# Mutating a minibinder against mannitol-specific enzyme IIA

The target is the bacterial mannitol-specific phosphotransferase enzyme IIA component.

Target sequence: MLEGGITLKRAILCEDNIILNARFDNKWDAIRACGDTLVKNGYVYKEYVERMVDRERGATVYIGNNLAIPHGTDGSEPYIITSGISVLQVPDGVQFEDGIAYILIGIAGRDGEHIKILGSIATVCSDIGNVQKLREAKDKKVICNILEEIEVI

Starting binder: LTKEERKQLEIKEMEAEAEKLKRQAAQVEKNGREHPGVETPEEVAAHAKVLRNAAANILYYIGEEKAN

Here is the predicted structure of the unmutated complex.
């Protein structure tokens, strides 16, 4: 469903959800920042942030092409207000076991939306050219344009 | 739908998405074999790996759902 012309639902991605030129000493801080951005902008309650950390403890959310996709564990739905993503550009990188993330996309989704959002992100970012564009973006609007396909259903 | 029926529907939807991602990865590999020179073998492998790792992320989540 398109957001245009309705006021019932916050956008899945907007410029407020994007942090350019972030720096983190470790993956745990980066994952928390993905969640904290979603908290700040009204997508999730603070409890969701620790569920994202717990998820990485179980199995990595690094999926390749310098991309990590932090998201919560099963049972996180009570802590999700509305579906959304956060996008963190980390030029110096964040080390994961399987590689270095230069882009992190935090995901929260209600009613099965998290899986569709995850699949859409993976499809777009499986093309390394798109990850490279996210890494090179100097403007949050550019990131929104690259990821606009995620909002189309 | 009951709570259990909703849970099983969600699992089916997640399984379908994971299978879709695995099919996309296989198509990437097929295109790489049929059209050498568009992507290098390393580019093909990385492309397919992202899609398969995304599917694995979904399958991990399904495992948590079934355990709870």
């Amino acid at each position: 469903m398109l957001e245009g012309g309705i006021t019932l639902k916050r956008a899945i991605l907007c410029e407020d959800n994007i942090i350019l030129n972030a720096r983190f000493d470790n993956k745990w801080d980066a994952i928390r920042a993905c969640g904290d951005t979603l908290v700040k902008n009204g997508y999730v309650y603070k409890e969701y942030v620790e569920r994202m950390v717990d998820r990485e403890r179980g199995a990595t959310v690094y999926i390749g092409n310098n991309l990590a996709i932090p998201h919560g564990t099963d049972g996180s739905e009570p802590y999700i207000i509305t579906s959304g993503i956060s996008v963190l550009q980390v030029p110096d990188g964040v080390q994961f076991e399987d590689g270095i993330a230069y882009i992190l996309i935090g995901i929260a989704g209600r009613d099965g939306e998290h899986i569709k959002i995850l699949g859409s992100i993976a499809t777009v970012c499986s093309d390394i050219g798109n990850v490279q564009k996210l890494r090179e973006a100097k403007d949050k609007k550019v990131i929104c344009n690259i990821l606009e396909e995620i909002e189309v259903i | 739908l009951t709570k259990e029926e909703r849970k099983q529907l969600e699992i089916k939807e997640m399984e379908a998405e994971a299978e879709k991602l695995k099919r996309q990865a296989a198509q990437v590999e097929k295109n790489g074999r049929e059209h050498p020179g568009v992507e290098t073998p390393e580019e093909v492998a990385a492309h397919a790996k992202v899609l398969r790792n995304a599917a694995a992320n979904i399958l991990y989540y399904i495992g948590e759902e079934k355990a709870n």

Every structure and outcome here is a computational prediction, not a laboratory measurement.

## V50S+N57Y

The binder's Val50 rests against target residues Ile63, Gly64, Asn65 and Ser126, while its Asn57 hydrogen-bonds to the target's Arg55 and touches His71. What if these second-helix positions become serine and tyrosine?

The pair is expected to reduce affinity sharply. No reliable bound arrangement emerges, so contacts cannot explain the loss.

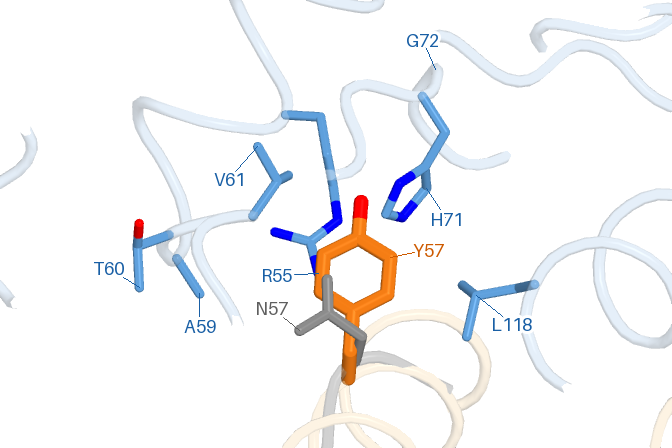
N57Y overlaid on the earlier pose near target Arg55 and His71, with the old side chain gray, the new one orange and target residues blue. Each close-up shows one of several predicted models, with close polar atoms joined by dashes; the description keeps to bonds found in a majority of the models.

## H47N+L51R

His47 and Leu51, on the binder's second helix, both lean on target Ser126, and the histidine hydrogen-bonds to it. How do asparagine and arginine compare?

They are expected to hurt badly. Asn47 hydrogen-bonds to the target's Asn65 and Ser126 backbone, and Arg51 to Ser126. These bonds may not repay the cost of drawing a charged group out of water.

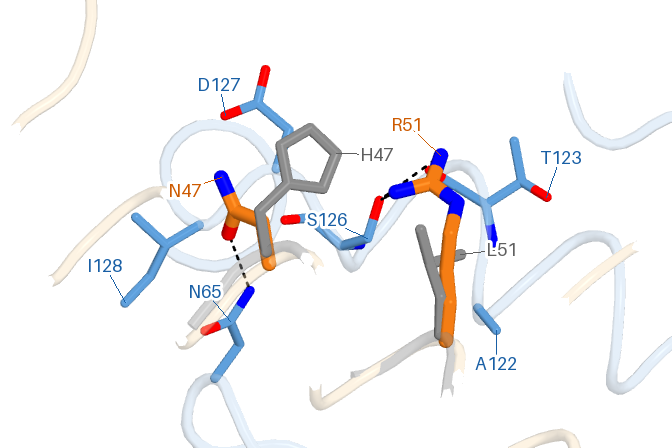
H47N+L51R beside target Asn65, Thr123 and Ser126.

## V50M+E64Q

Binder Val50 meets the target's Ile63 loop, and Glu64, near the end of the same helix, hydrogen-bonds to the backbone of target Asp74. What do methionine and glutamine do here?

A large drop in affinity is expected. Met50 extends to target Ala122 and Cys125, while Gln64 loses the hydrogen bond and only grazes Thr73 and Asp74. Crowding, the missing bond or both could be responsible.

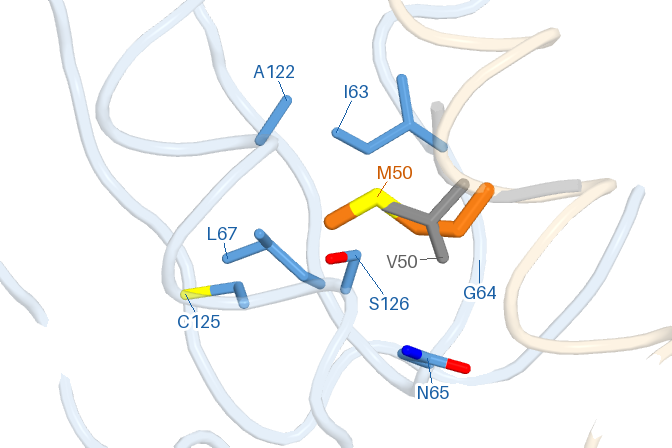
V50M among target Ile63, Asn65, Ala122 and Cys125.

## Y61L

Tyr61, on the binder's second helix, lies against target Thr73, Asp74 and His114. How does the smaller leucine fare?

It is expected to enhance affinity, making this the best design so far, and Y61L is carried forward. Leu61 settles against target His71 and Thr73. Binder Asn57 gains hydrogen bonds to the target's Arg55 and Thr60 backbone, although binder Ile58 loses touch with target Ile115. A compact nonpolar side chain may let the helix sit better against these loops.

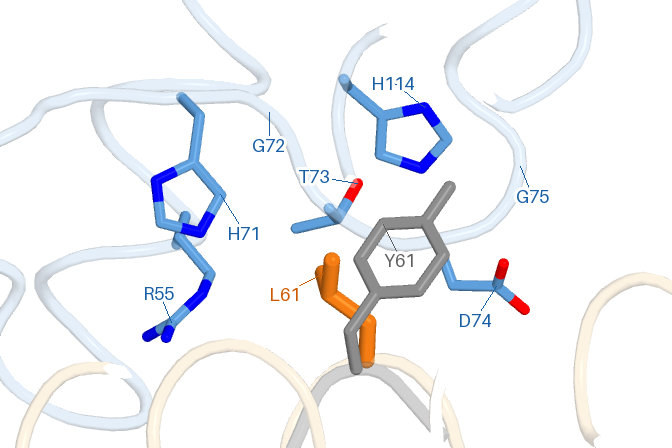
Y61L near target His71, Thr73, Asp74 and His114.

## E10I+L51F

Glu10, on the binder's first helix, skims target His114 and Ile115, and binder Leu51 touches target Ser126. What follows from isoleucine and phenylalanine?

This is expected to hurt greatly compared with the best design so far. Phe51 spreads across target Ala122, Thr123 and Ser126, but binder Leu21 leaves target Gly119, and binder Gln24 loses its bond to Thr123. The ring may wedge the first helix away.

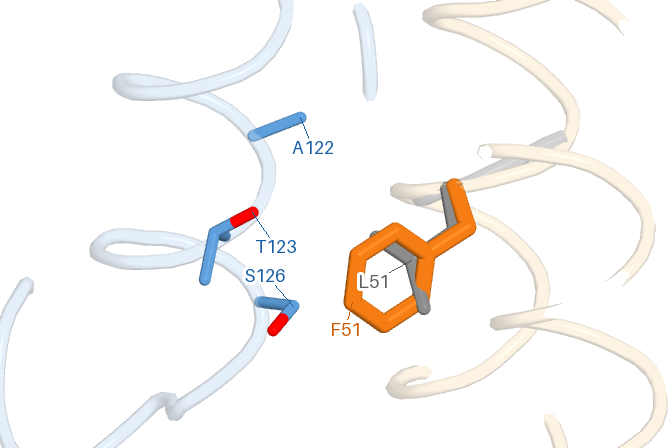
L51F against target Ala122, Thr123 and Ser126.

## Q24E

Gln24, on the binder's first helix, hydrogen-bonds to target Thr123. Does a negative charge matter here?

Predicted affinity stays about the same. Glu24 keeps the bond, probably because it has similar reach and can accept a hydrogen bond from the threonine hydroxyl. Gln24 is retained.

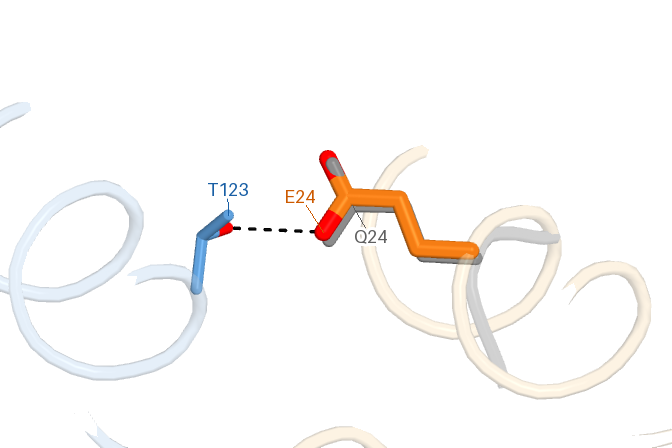
Q24E beside target Thr123.

## Q24E+E43Q

What if that same mutation opposite target Thr123 is paired with glutamine at binder Glu43, a second-helix residue with no lasting target contact?

The combination is expected to neither help nor hurt, and is not kept. Glu24 again holds the hydrogen bond, and Gln43 stays clear of the target, which likely explains why its charge matters little.

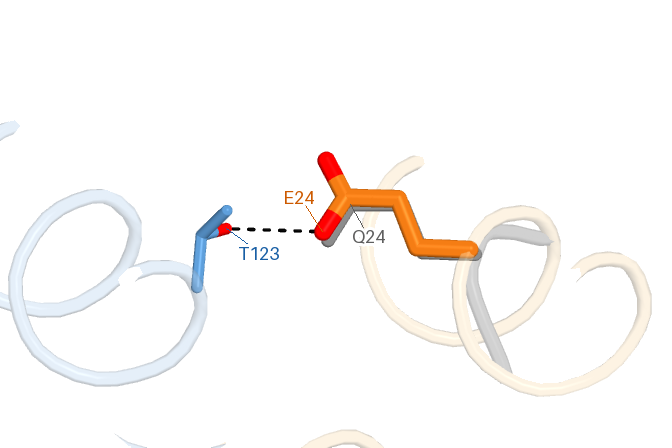
Q24E, from the double mutant, with target Thr123.

## E13D

Glu13, on the binder's first helix, only brushes target Gly112 and Ile115. What does shortening it do?

Little change in affinity is expected. Asp13 still grazes target Ile115, suggesting a peripheral position with little to gain or lose.

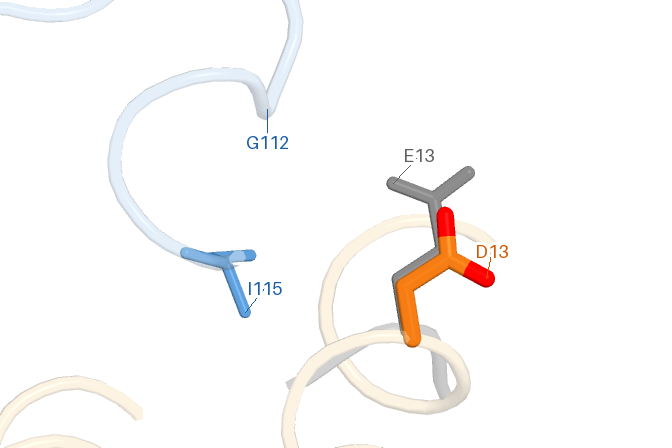
E13D near target Gly112 and Ile115.

## A46N+V50Y

Binder Ala46 just reaches target Asn65, and Val50, a helical turn along, sits between the target's Ile63 loop and Ser126. How does enlarging both play out?

It is expected to reduce affinity severely. Asn46 makes no stable contact, while Tyr50 hydrogen-bonds to the target backbone at Ala122 and Ser126. However, binder Gln24 and His47 lose their hydrogen bonds, and Leu21 parts from target Gly119. The tyrosine may make room by displacing its neighbors.

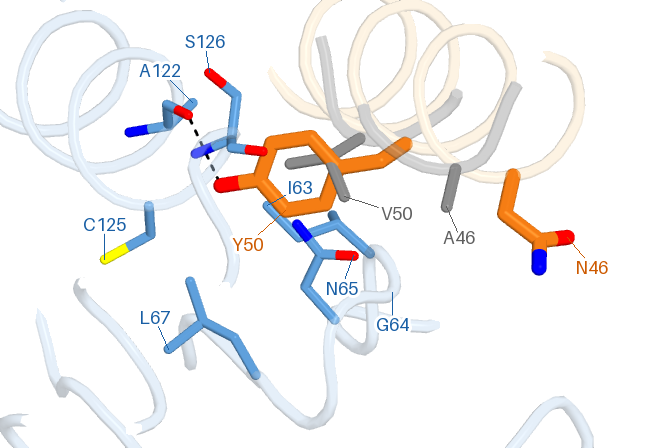
A46N+V50Y around target Asn65, Ala122 and Ser126.

## V50H

What happens when binder Val50 alone changes, presenting histidine to the target's Ile63 loop and Ser126?

The mutation is expected to hurt a great deal, and the binder can no longer be placed with confidence. Together with the serine, methionine and tyrosine designs, this suggests a site that needs both modest size and nonpolar character.

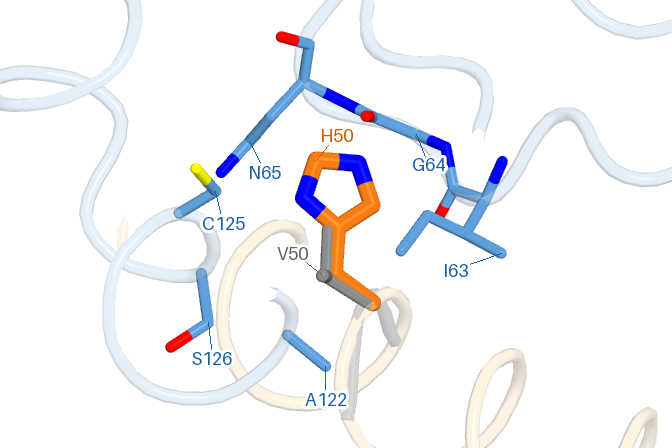
V50H overlaid on the earlier pose near target Ile63, Asn65 and Ser126.

## E13K

Binder Glu13 lies at the fringe of target Gly112 and Ile115. Does reversing its charge make a difference?

Hardly any is predicted. Lys13 touches target Ile115 only lightly, as aspartate does, so neither charge nor length seems important here.

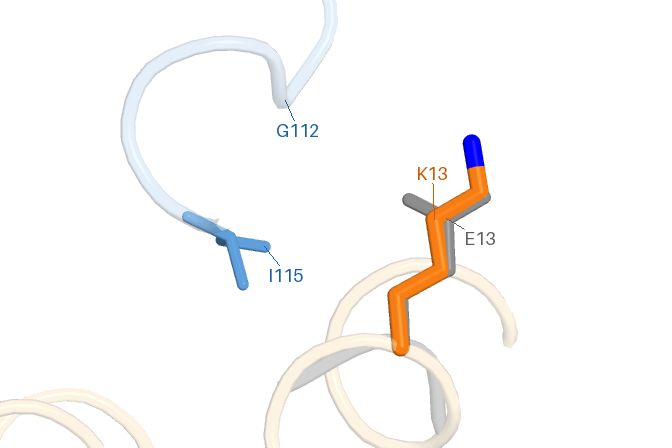
E13K next to target Gly112 and Ile115.

## E17D

Glu17, on the binder's first helix, rests on target Ile115. How does a shorter acid do?

Affinity is expected to hold roughly level, so Glu17 stays. Asp17 adds a salt bridge to target Lys116, and binder Ile58 regains target Ile115, but binder Asn57 loses the hydrogen bonds that came with Y61L. The gains and losses may cancel.

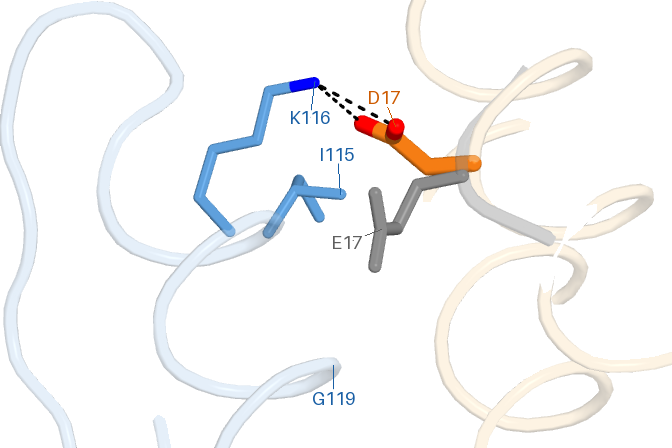
E17D beside target Ile115, Lys116 and Gly119.

## E17Y+Y60S

Binder Glu17 contacts target Ile115, while Tyr60, on the second helix, covers target Arg55, Gly58 and Ala59. What if the first gains a ring and the second loses one?

The exchange is expected to reduce affinity. Tyr17 spans target Ile115, Lys116 and Gly119, Ser60 hydrogen-bonds to Arg55, and binder Lys7 gains a salt bridge to target Asp74. These additions may not replace the broad surface of Tyr60, though neither mutation is tested alone.

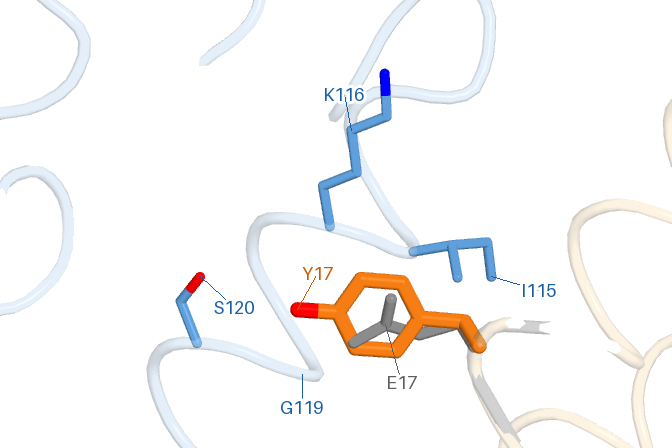
E17Y along target Ile115, Lys116 and Gly119.

## E17P+A54E

Binder Glu17 lies on target Ile115, and Ala54, midway along the second helix, lightly contacts target Ile63, Leu118 and Ala122. What comes of proline and glutamate?

A steep fall in affinity is expected, with no dependable model of the complex. Proline could disrupt the first helix, and glutamate could force a charge into a tight nonpolar patch.

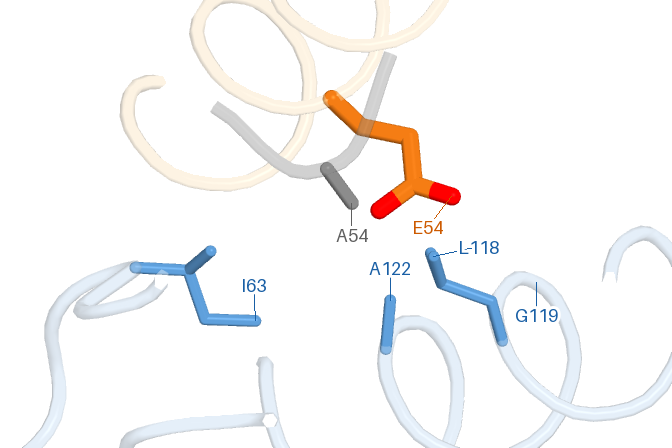
A54E overlaid on the earlier pose near target Ile63, Leu118 and Ala122.

## A54G+L59E

Binder Ala54 faces target Ile63, Leu118 and Ala122, whereas Leu59, on the same helix, has no regular target partner. How do glycine and glutamate fare?

Together they are expected to help, and both join Y61L in the best design so far. Gly54 still skims the same residues, Glu59 stays off the interface, and binder Ile58 recovers its contact with target Ile115. Removing a methyl group might allow a closer fit, or glutamate might suit an exposed position, but the contacts do not settle which matters.

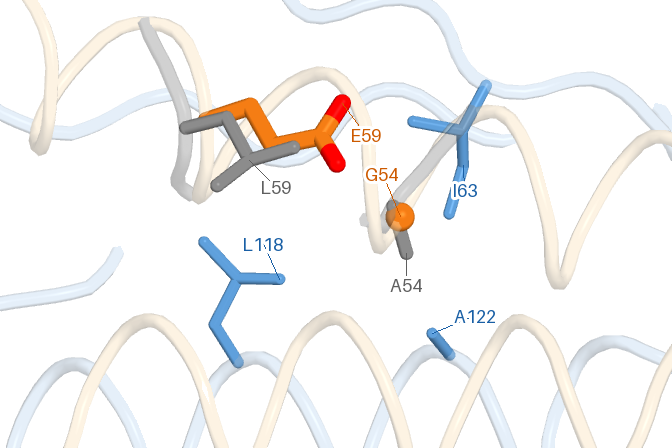
A54G+L59E with target Ile63, Leu118 and Ala122.

## K49A

Lys49, on the binder's second helix, makes glancing contact with target Ile63. What does trimming it to alanine do?

Predicted affinity is essentially unchanged, and the mutation is not kept. Ala49 makes the same light contact, so the long charged side chain appears to add little.

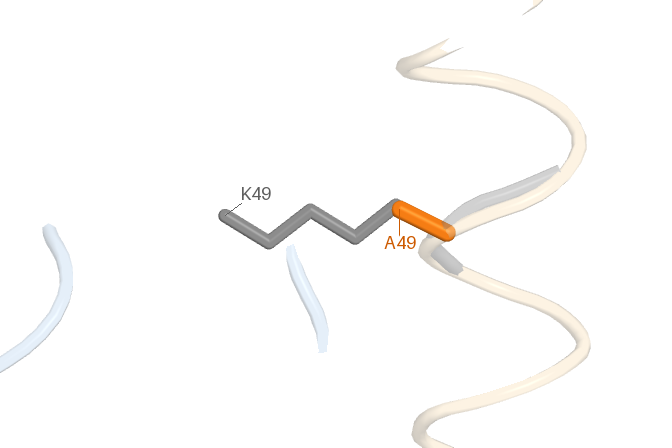
K49A, with no target residue near enough to draw.

## H47N+N57Q

Binder His47 hydrogen-bonds to target Ser126, and binder Asn57 engages target Arg55 and His71. How do asparagine and glutamine serve in their places?

They are expected to roughly match the best design so far, which stays as it is. Asn47 bonds to the target's Asn65 and Ser126 backbone. Gln57 bonds to its Arg55 and Thr60 backbone and reaches Ile63, Ile69 and Leu118, while binder Leu61 loses target Thr73.

Both amides seem able to fill the old polar roles. That points toward L51R as the problem in H47N+L51R, although the backgrounds differ.

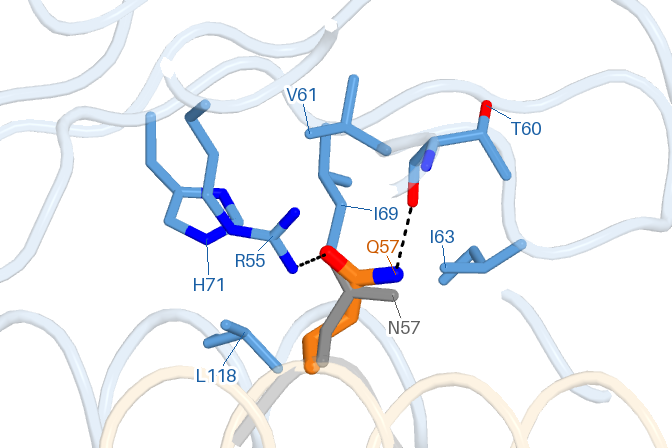
N57Q among target Arg55, Thr60, Ile69 and His71.

## E10V+I58E

Binder Glu10 now sits near the similarly charged target Asp74, and Ile58, on the second helix, nestles against target Ile115 and Leu118. What if one position loses an acid and the other gains one?

This is expected to hurt substantially. Val10 has no persistent contact. Glu58 hydrogen-bonds to the backbone of target Gly119 but still lies against Ile115 and Leu118, and burying a charge there probably outweighs any relief from repulsion.

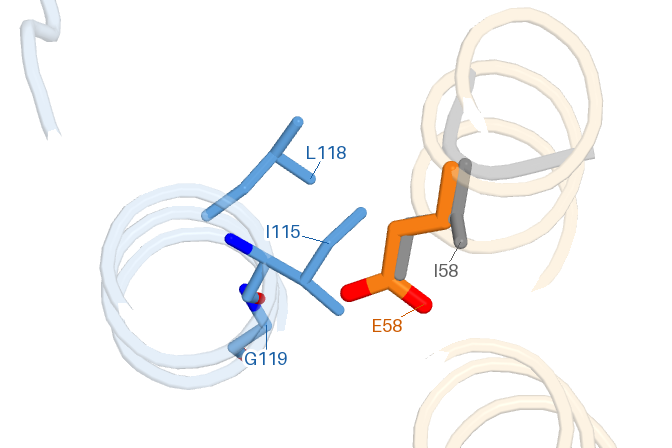
I58E against target Ile115, Leu118 and Gly119.

## V50M+N57L

Binder Val50 adjoins the target's Ile63 loop, and binder Asn57 hydrogen-bonds to target Arg55. What is the effect of methionine and leucine?

They are expected to reduce affinity by a wide margin. Met50 stretches to target Leu67 and Cys125, while Leu57 trades Arg55 and His71 for Ile63 and Ile69. Excess bulk at 50 and lost hydrogen bonding at 57 are both plausible causes.

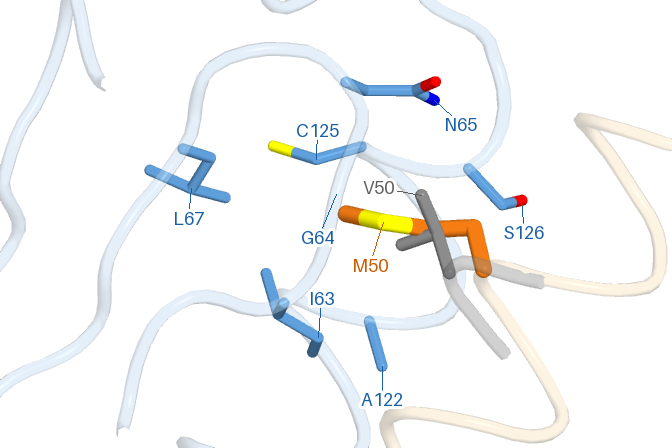
V50M surrounded by target Ile63, Leu67, Cys125 and Ser126.

## A54G+L59E+Y61L

The best design overall carries these three mutations and is expected to bind far more strongly than the starting binder. Its interface is modelled with confidence.

Final sequence: LTKEERKQLEIKEMEAEAEKLKRQAAQVEKNGREHPGVETPEEVAAHAKVLRNGAANIEYLIGEEKAN

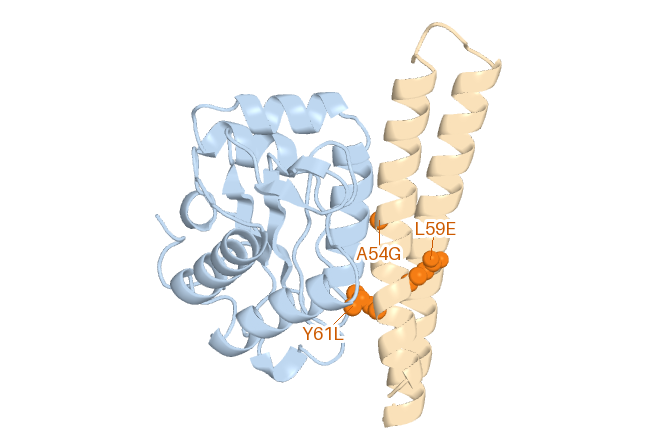
The final complex, with the target pale blue, the binder pale orange and the A54G, L59E and Y61L sites as orange spheres.

## What this target wants from a binder

The predictions favor an interface carried mainly by the binder's second helix, with compact side chains along its center: valine at 50, leucine at 51, isoleucine at 58, and leucine over tyrosine at 61. Position 54 seems to need a tiny residue, although glycine's advantage appears only alongside Glu59.

Around this center, the favored designs have an amide at 57 for target Arg55, a hydrogen-bonding residue at 47 for target Ser126, and Glu64 for the backbone of target Asp74. Binder Tyr60 covers the surface beside target Arg55.

On the first helix, Met14, Glu17 and Leu21 lie along the target helix from Ile115 to Ala122, and either glutamine or glutamate at 24 suits target Thr123. Binder positions 13, 43 and 49 tolerate the changes tried.

The predictions disfavor bulky or polar replacements at 50. Paired mutations also suggest avoiding arginine or phenylalanine at 51, acids at 54 or 58, leucine or tyrosine at 57, loss of the ring at 60, and proline within a helix. Many of these add contacts and still lower predicted affinity, so a new interaction is best judged by what it buries or displaces.